Interviewer: What surface does this minibinder cover on its target, a nitroreductase family deazaflavin-dependent oxidoreductase from the Terrabacteria group?

The target sequence is MPARTVMRMISGTHELWYRLSGGRIGGRLGHLPILLLTTTGRRSGRRLTTPLVYLPDGENLVIIASNGGSDRHPEWWLNLRSQPAAEVQIGPDTRAVVAHKAEGDERERLWRAVVELYHGYDEYRRMTSREIPVVVLTPKN

The 73-residue starting binder is SREETEGEYRNYTFLYNQYEENFRSLLRQKEAARRAGELVGERRREFEETFASFLRTRAAIEELLRELERRLQ

Co-folded model of the target and the binder:
């Protein structure tokens, strides 16, 4: 079964569960906070929804393009580079956001914070030579 | 590449483990609704649909993980 199809099934199941629970349980996949990111496909224009661990940072949401330590960027990051406007769902709330890549001191601060949330990100960093993007989602409006 | 496959394997293993935790949470939710007498009508249908979707998705993740394991041998 193609990985793209599995990701759609994951997103569909999360939507059903979010609706069933009023968003109270579906906003946390286990004990790690999870959002649903919807990006616009850069080639197809189709919407792609991906469940991701996130870190709150003030009014912003931080997500990591680790792709499990792969040397390739995840598709959602390539989509955001082409079209940085996106939607996120956390619990019952859906909001428009704009993405930017954290650089310099912002990146270093945020990297340390996400490693405290999930130590596995440091392992992913060691597994690849690419710099893993730290992506900041800012509320639109 | 092998590195790509290893990354995908870890990513889907993470999601699989989180889906197992979410499945247990759904079961607790269903039991609470049953005790409250709320597992009737449309509410029951909503639980059944969500439960079925969970099971199908888990099976799909398991099949993907088995395929990734084969490619890593």
């Amino acid at each position: 079964m193609p990985a793209r199809t599995v990701m759609r099934m994951i997103s569909g199941t999360h939507e059903l569960w979010y609706r069933l629970s009023g968003g109270r349980i579906g906003g946390r996949l286990g004990h790690l906070p999870i959002l649903l990111l919807t990006t616009t496909g850069r080639r197809s224009g189709r919407r792609l929804t991906t469940p991701l661990v996130y870190l709150p940072d003030g009014e912003n949401l931080v997500i990591i393009a680790s792709n499990g330590g792969s040397d390739r960027h995840p598709e959602w990051w390539l989509n955001l580079r082409s079209q940085p406007a996106a939607e996120v769902q956390i619990g019952p709330d859906t909001r428009a956001v704009v993405a930017h890549k954290a650089e310099g001191d912002e990146r270093e601060r945020l990297w340390r914070a996400v490693v405290e949330l999930y130590h596995g990100y440091d392992e992913y960093r060691r597994m690849t030579s690419r710099e893993i993007p730290v992506v900041v989602l800012t509320p639109k409006n | 590449s092998r590195e790509e496959t290893e990354g995908e394997y870890r990513n889907y293993t993470f999601l699989y483990n989180q889906y197992e935790e979410n499945f247990r949470s759904l079961l607790r939710q269903k039991e609470a609704a049953r005790r409250a007498g709320e597992l009737v009508g449309e509410r029951r249908r909503e639980f059944e649909e969500t439960f079925a979707s969970f099971l199908r998705t888990r099976a799909a993740i398991e099949e993907l993980l088995r395929e990734l394991e084969r490619r890593l041998q």

Designer: Its two helices lie mainly against the target's largely hydrophobic N-terminal helix and the loop after it. Every structure and effect on binding here is computed rather than measured.

Interviewer: The first step is E4K/Y19K/S53A/L64G. Binder Y19 and S53 touch target T13, L64 meets target A3 and V6, and E4 has no lasting contact. Would the complex be more or less stable?

Designer: Much less stable, by prediction, with no reliable placement of the binder. Losing the serine's hydrogen-bonding hydroxyl, adding charge at the interface or putting glycine in a helix could each hurt. The starting design stays.

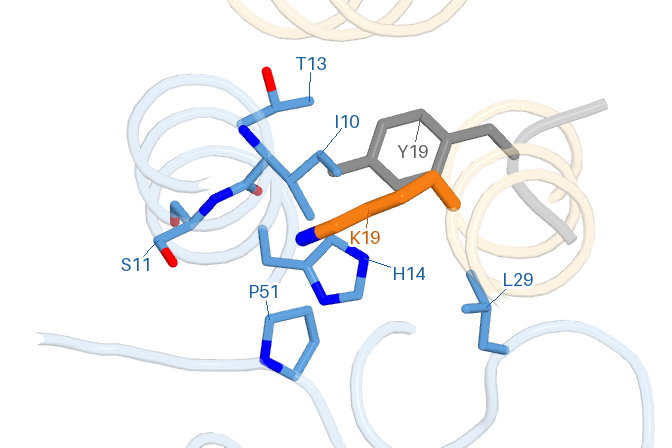
Y19K laid onto the earlier pose, with the old side chain gray, the new one orange and target residues, including I10, T13 and H14, blue. These views use one predicted model apiece and draw its polar contacts as dashes; the text counts only contacts that most of the models share.

Interviewer: Binder F47 rests on target L20. What would you expect F47H to do to binding?

Designer: Probably strengthen it. Histidine keeps that contact and the binder shifts. Its Y12, F14 and Y19 gain target I10, L29 and W17 respectively, while some packing elsewhere is lost. The benefit may come from this repositioning. This becomes the best design so far.

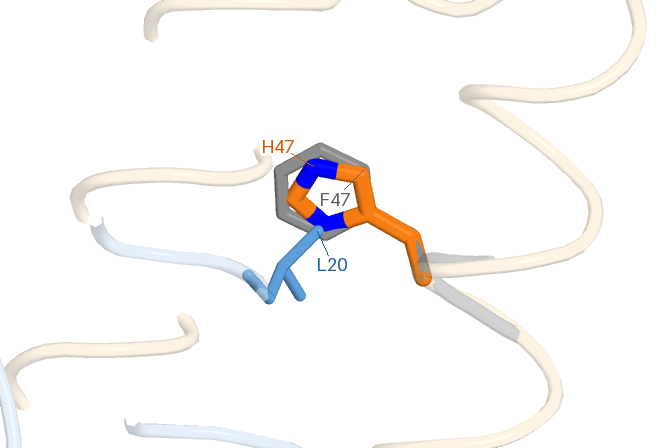
F47H beside target L20, with the old binder laid onto the new pose.

Interviewer: Binder Y12 now touches target M7 and I10. Would a Y12F variant lose grip?

Designer: No, its predicted grip stays about the same. Phenylalanine keeps those contacts and adds target A3 and V6, so the hydroxyl seems dispensable. The substitution is not carried forward.

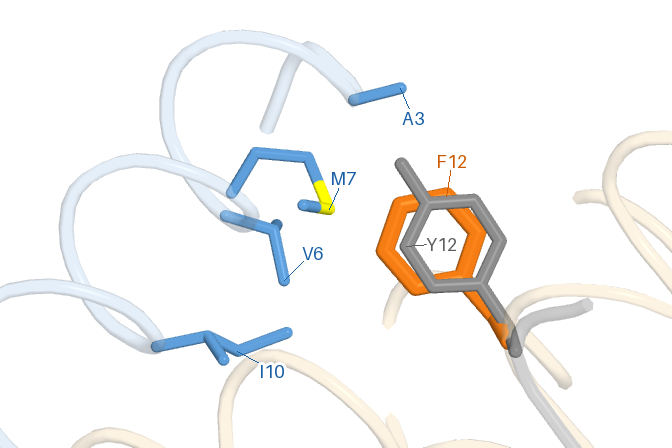
Y12F beside target A3, V6, M7 and I10.

Interviewer: Binder L26 lies against target I25, and F54 against target W17. Good or bad for binding: L26F/F54Q?

Designer: Very bad, the prediction says, and no convincing complex emerges. Trading an aromatic ring for a polar amide beside tryptophan is a plausible cause, though the substitutions aren't separated. Both are set aside.

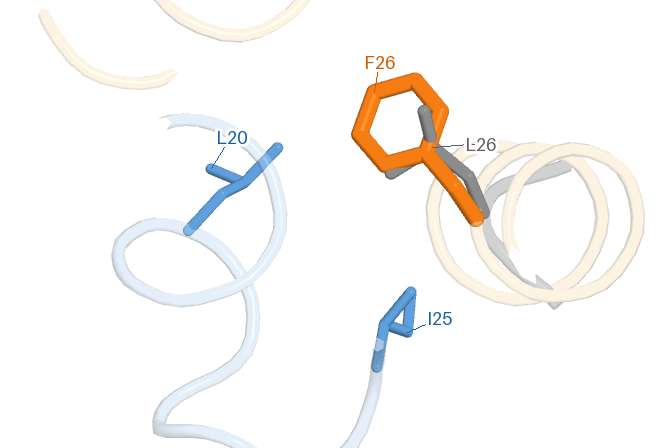
L26F laid onto the earlier pose, near target L20 and I25.

Interviewer: Binder S25 touches target I25, and H47 touches target L20. Would S25I/H47M make the complex more or less stable?

Designer: Far less stable in the model, with the binder's position uncertain. The branched isoleucine may crowd the target loop, or position 47 may prefer a ring. Neither is kept.

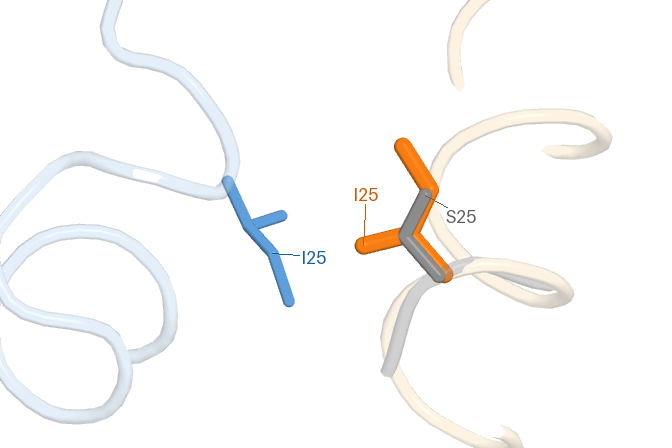
Binder S25I laid onto the earlier pose, beside target I25.

Interviewer: Binder E46 only grazes target L20. What would you expect E46D to do to binding, if anything?

Designer: Probably weaken it greatly, so E46 stays. Aspartate grazes the same residue. Binder S53 gains packing on target T13, while binder Y12 loses target I10 and Q29 loses target S21. The local contact doesn't explain so large an effect, though aspartate's poorer fit in helices may contribute.

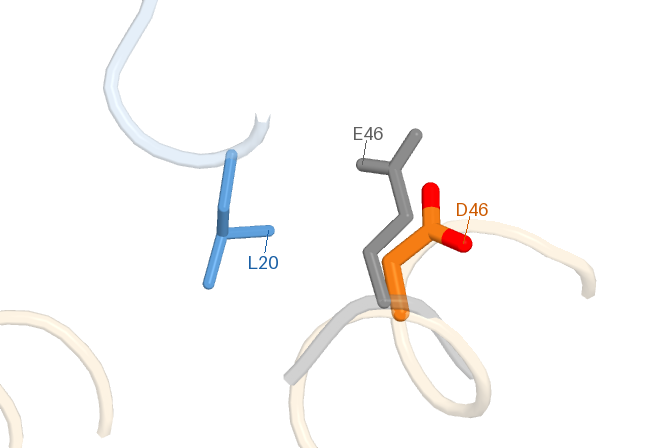
E46D near target L20, with the old binder laid onto the new pose.

Interviewer: Binder Y19 touches target I10, T13 and W17 and hydrogen-bonds to the I10 backbone. Binder I61 also meets target I10. Would Y19V/I61V lose grip?

Designer: Yes, its predicted grip loosens sharply, and the pair is dropped. The binder shifts: V61 still reaches target I10, but V19 has no lasting partner, and binder Y12 and Q18 lose target I10 and L29 respectively. The valines may be too short to fill the space.

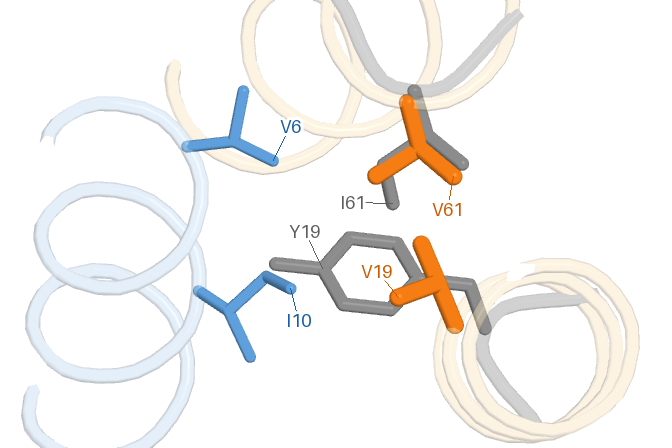
Y19V/I61V near target V6 and I10, with the old binder laid onto the new pose.

Interviewer: Take that same tyrosine alone. Good or bad for binding: Y19Q?

Designer: Predicted to be very bad here, with no dependable binding arrangement. This version of the binder may rely on the tyrosine's packing and hydrogen bond, so Y19 stays.

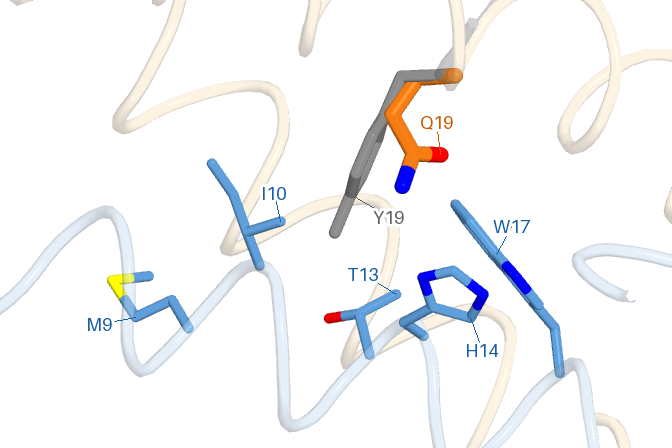
Y19Q laid onto the earlier pose, near target I10, T13 and W17.

Interviewer: Next is Y12L/N22T/S25I/F54M. Binder Y12 covers target M7 and I10, while binder N22, S25 and F54 between them cover target W17 and I25. Is the complex more or less stable?

Designer: Much less stable, as computed, and its contacts can't be trusted. Losing aromatic surface could matter, as could adding beta-branched residues to a helix. None is kept, and none can be singled out.

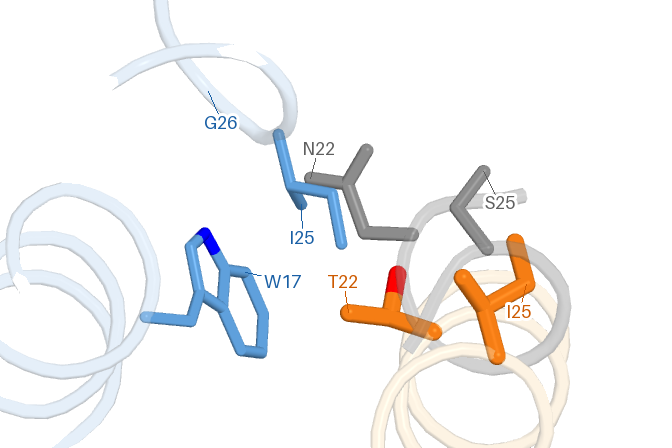
N22T/S25I near target W17, I25 and G26.

Interviewer: Binder I61 sits on target I10. What would you expect from I61L?

Designer: Probably much weaker binding, as the model finds no clear way to seat the binder. Leucine is similarly hydrophobic but branches differently, which suggests that shape matters here. I61 stays.

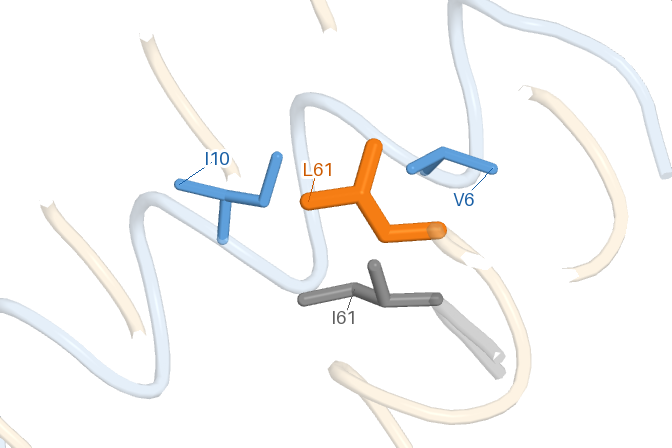
I61L beside target V6 and I10.

Interviewer: Binder T57 nestles against target M9 and I10, hydrogen-bonding to the M9 backbone and to target T13. Would T57I lose grip?

Designer: Yes, its modelled grip loosens greatly, leaving no well-defined complex. Isoleucine is bulkier and lacks the hydroxyl, so it presumably forfeits those hydrogen bonds. T57 stays.

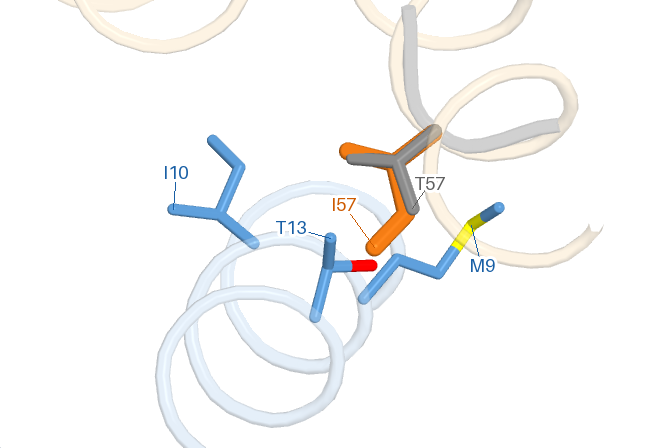
T57I laid onto the earlier pose, near target M9, I10 and T13.

Interviewer: Besides that threonine, binder L15 brushes target M7 and I10, E49 meets target L16, and A60 meets target M1 and M9. Good or bad for binding: L15E/E49R/T57R/A60L?

Designer: Very bad, by prediction, with no credible placement. The threonine hydroxyl is lost again, and charge and bulk arrive beside hydrophobic residues. Any of these might be responsible, and all the substitutions are dropped.

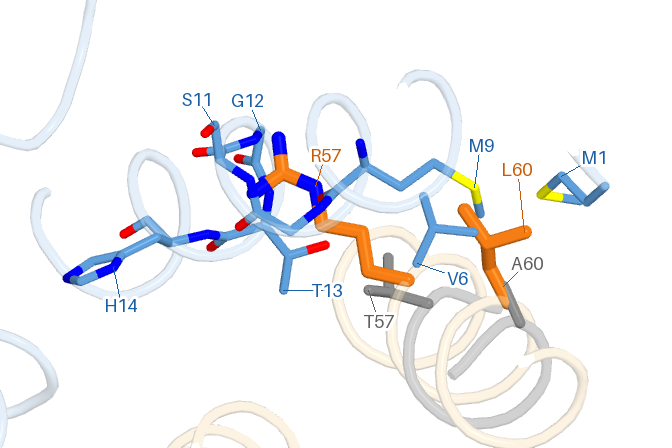
T57R/A60L laid onto the earlier pose, near target M1, M9, I10 and T13.

Interviewer: Binder Q18 leans on target L29. With Q18G, would the complex be more or less stable?

Designer: Less stable in the model, so Q18 stays. Glycine hardly reaches that leucine. Binder R10 gains a salt bridge to target E123 and N11 a hydrogen bond to target Y124, but some packing on target T13 and I25 goes. The new contacts apparently don't offset lost packing and a more flexible helix.

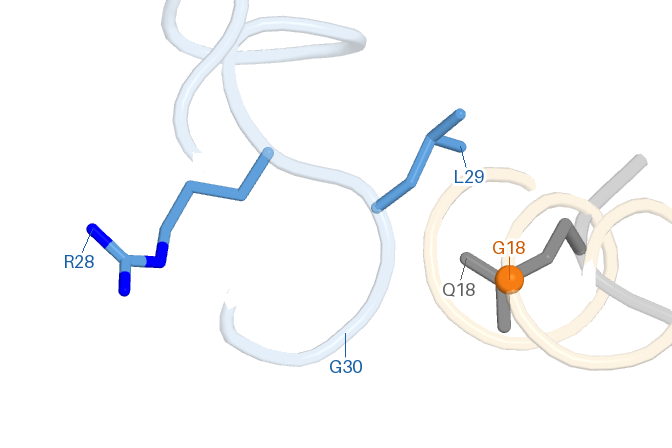
Q18G beside target R28, L29 and G30.

Interviewer: Binder N22 touches target W17 and I25, F54 touches that tryptophan too, R43 hydrogen-bonds to the target's L20 backbone, and R56 skims target M9. What would you expect from N22Q/R43H/F54I/R56E?

Designer: Probably far weaker binding, with the binder's placement unresolved. Disturbed packing around target W17 or loss of the long arginine at 43 could explain it. Nothing is carried forward.

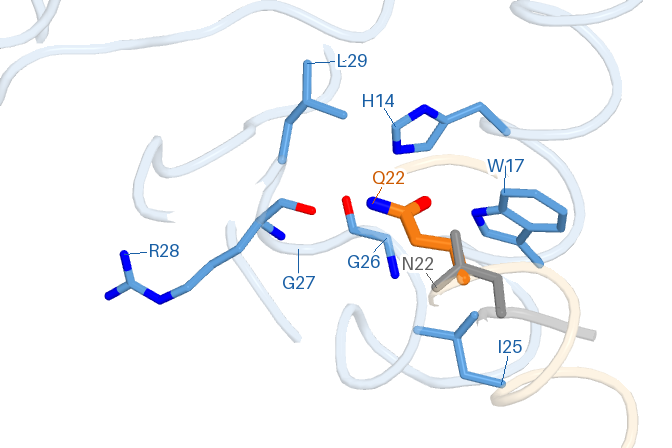
N22Q laid onto the earlier pose, near target W17, I25 and G26.

Interviewer: Binder Y12 touches target M7 and I10, L26 target I25, and H47 target L20. Binder Q29 meets target S21 and hydrogen-bonds to the L20 backbone. Would Y12F/L26F/Q29Y/H47F lose grip?

Designer: No, its predicted grip tightens greatly, making this the best design so far. Binder F12 spans target A3, V6, M7 and I10. Binder F26 and Y29 both cover target L20 and I25, with Y29 also on target S21. Binder F47 keeps target L20, while S25 loses target I25.

Y12F alone was neutral and H47F reverses an earlier gain, so the rings at 26 and 29, enclosing the end of the target helix, are the likeliest contributors. No variant isolates them.

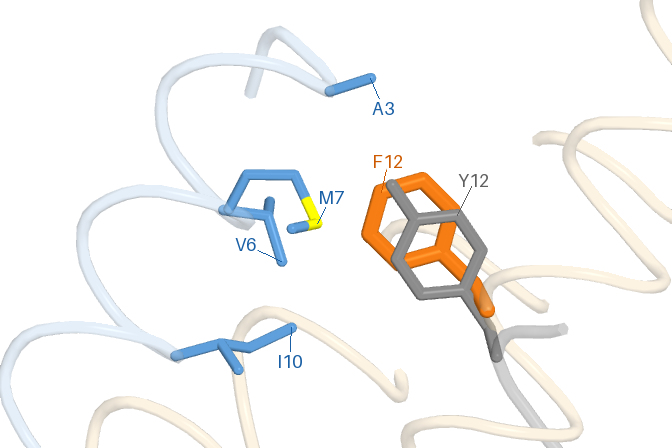
Y12F against target A3, V6, M7 and I10.

Interviewer: Binder Y29 now covers target L20, S21 and I25, and binder A52 has no regular partner. Good or bad for binding: Y29F/A52D?

Designer: Neither, by prediction. Binder F29 keeps that packing and adds target R24, while D52 stays out of contact. The ring seems to matter more than its hydroxyl, though the effects could cancel. The pair is not kept.

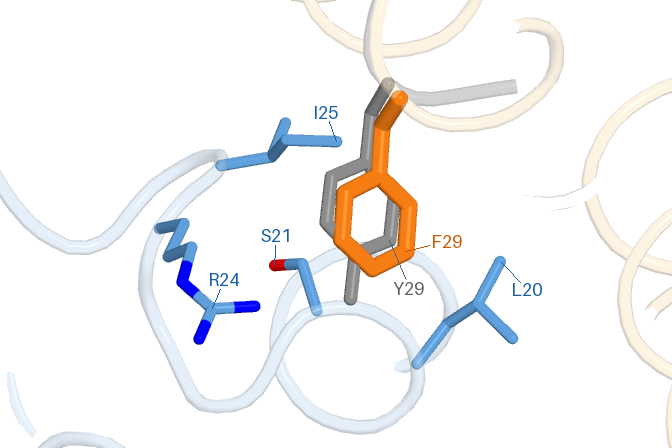
Y29F beside target L20, S21, R24 and I25.

Interviewer: Binder N11 has no lasting contact, and Y19 lies on target I10, T13 and W17. Would N11F/Y19Q make the complex more or less stable?

Designer: More stable, as computed, and both are kept. Binder F11 reaches target M7, Q19 touches target W17, and binder F23 joins it there, though A60 loses target V6. Y19Q alone was very damaging earlier, so the added rings, including F11, may make the tyrosine dispensable. Whether glutamine itself helps is unknown.

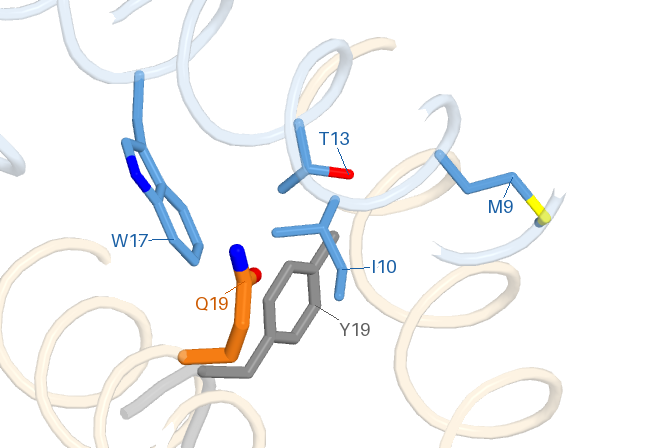
Y19Q near target M9, I10, T13 and W17.

Interviewer: Which design is best overall?

Designer: That one, which differs from the start by N11F/Y12F/Y19Q/L26F/Q29Y. It is predicted to bind far better, with a confidently modelled interface.

Its sequence is SREETEGEYRFFTFLYNQQEENFRSFLRYKEAARRAGELVGERRREFEETFASFLRTRAAIEELLRELERRLQ

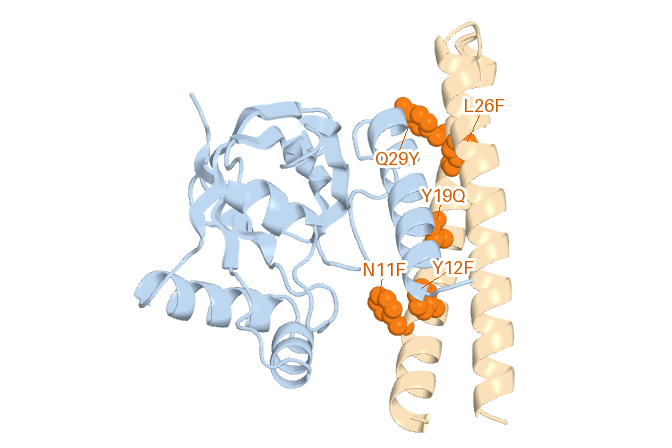
The whole final complex, with the target pale blue, the binder pale orange and side chains that differ from the start as orange spheres.

Interviewer: What does this target want from a binder?

Designer: The predictions favor hydrophobic cover along its N-terminal helix, with aromatic rings at both ends. Binder F11 and F12 cover the patch around target M7, and binder F26, Y29 and F47 surround target L20. Between them, target W17 is enclosed by binder F23, F26 and F54, alongside the uncharged polar Q19, N22 and T50.

They also favor keeping the small hydroxyl side chains of binder S53 and T57 for hydrogen bonds to target T13, isoleucine at 61 against target I10, and a side chain at 18 that reaches target L29.

They argue against glycine in the helices, and combinations that remove binder F54 or add charge to the hydrophobic face fare poorly. Even conservative substitutions such as I61L and E46D can be costly, and replacing binder Y19 looks tolerable only with added aromatic packing elsewhere.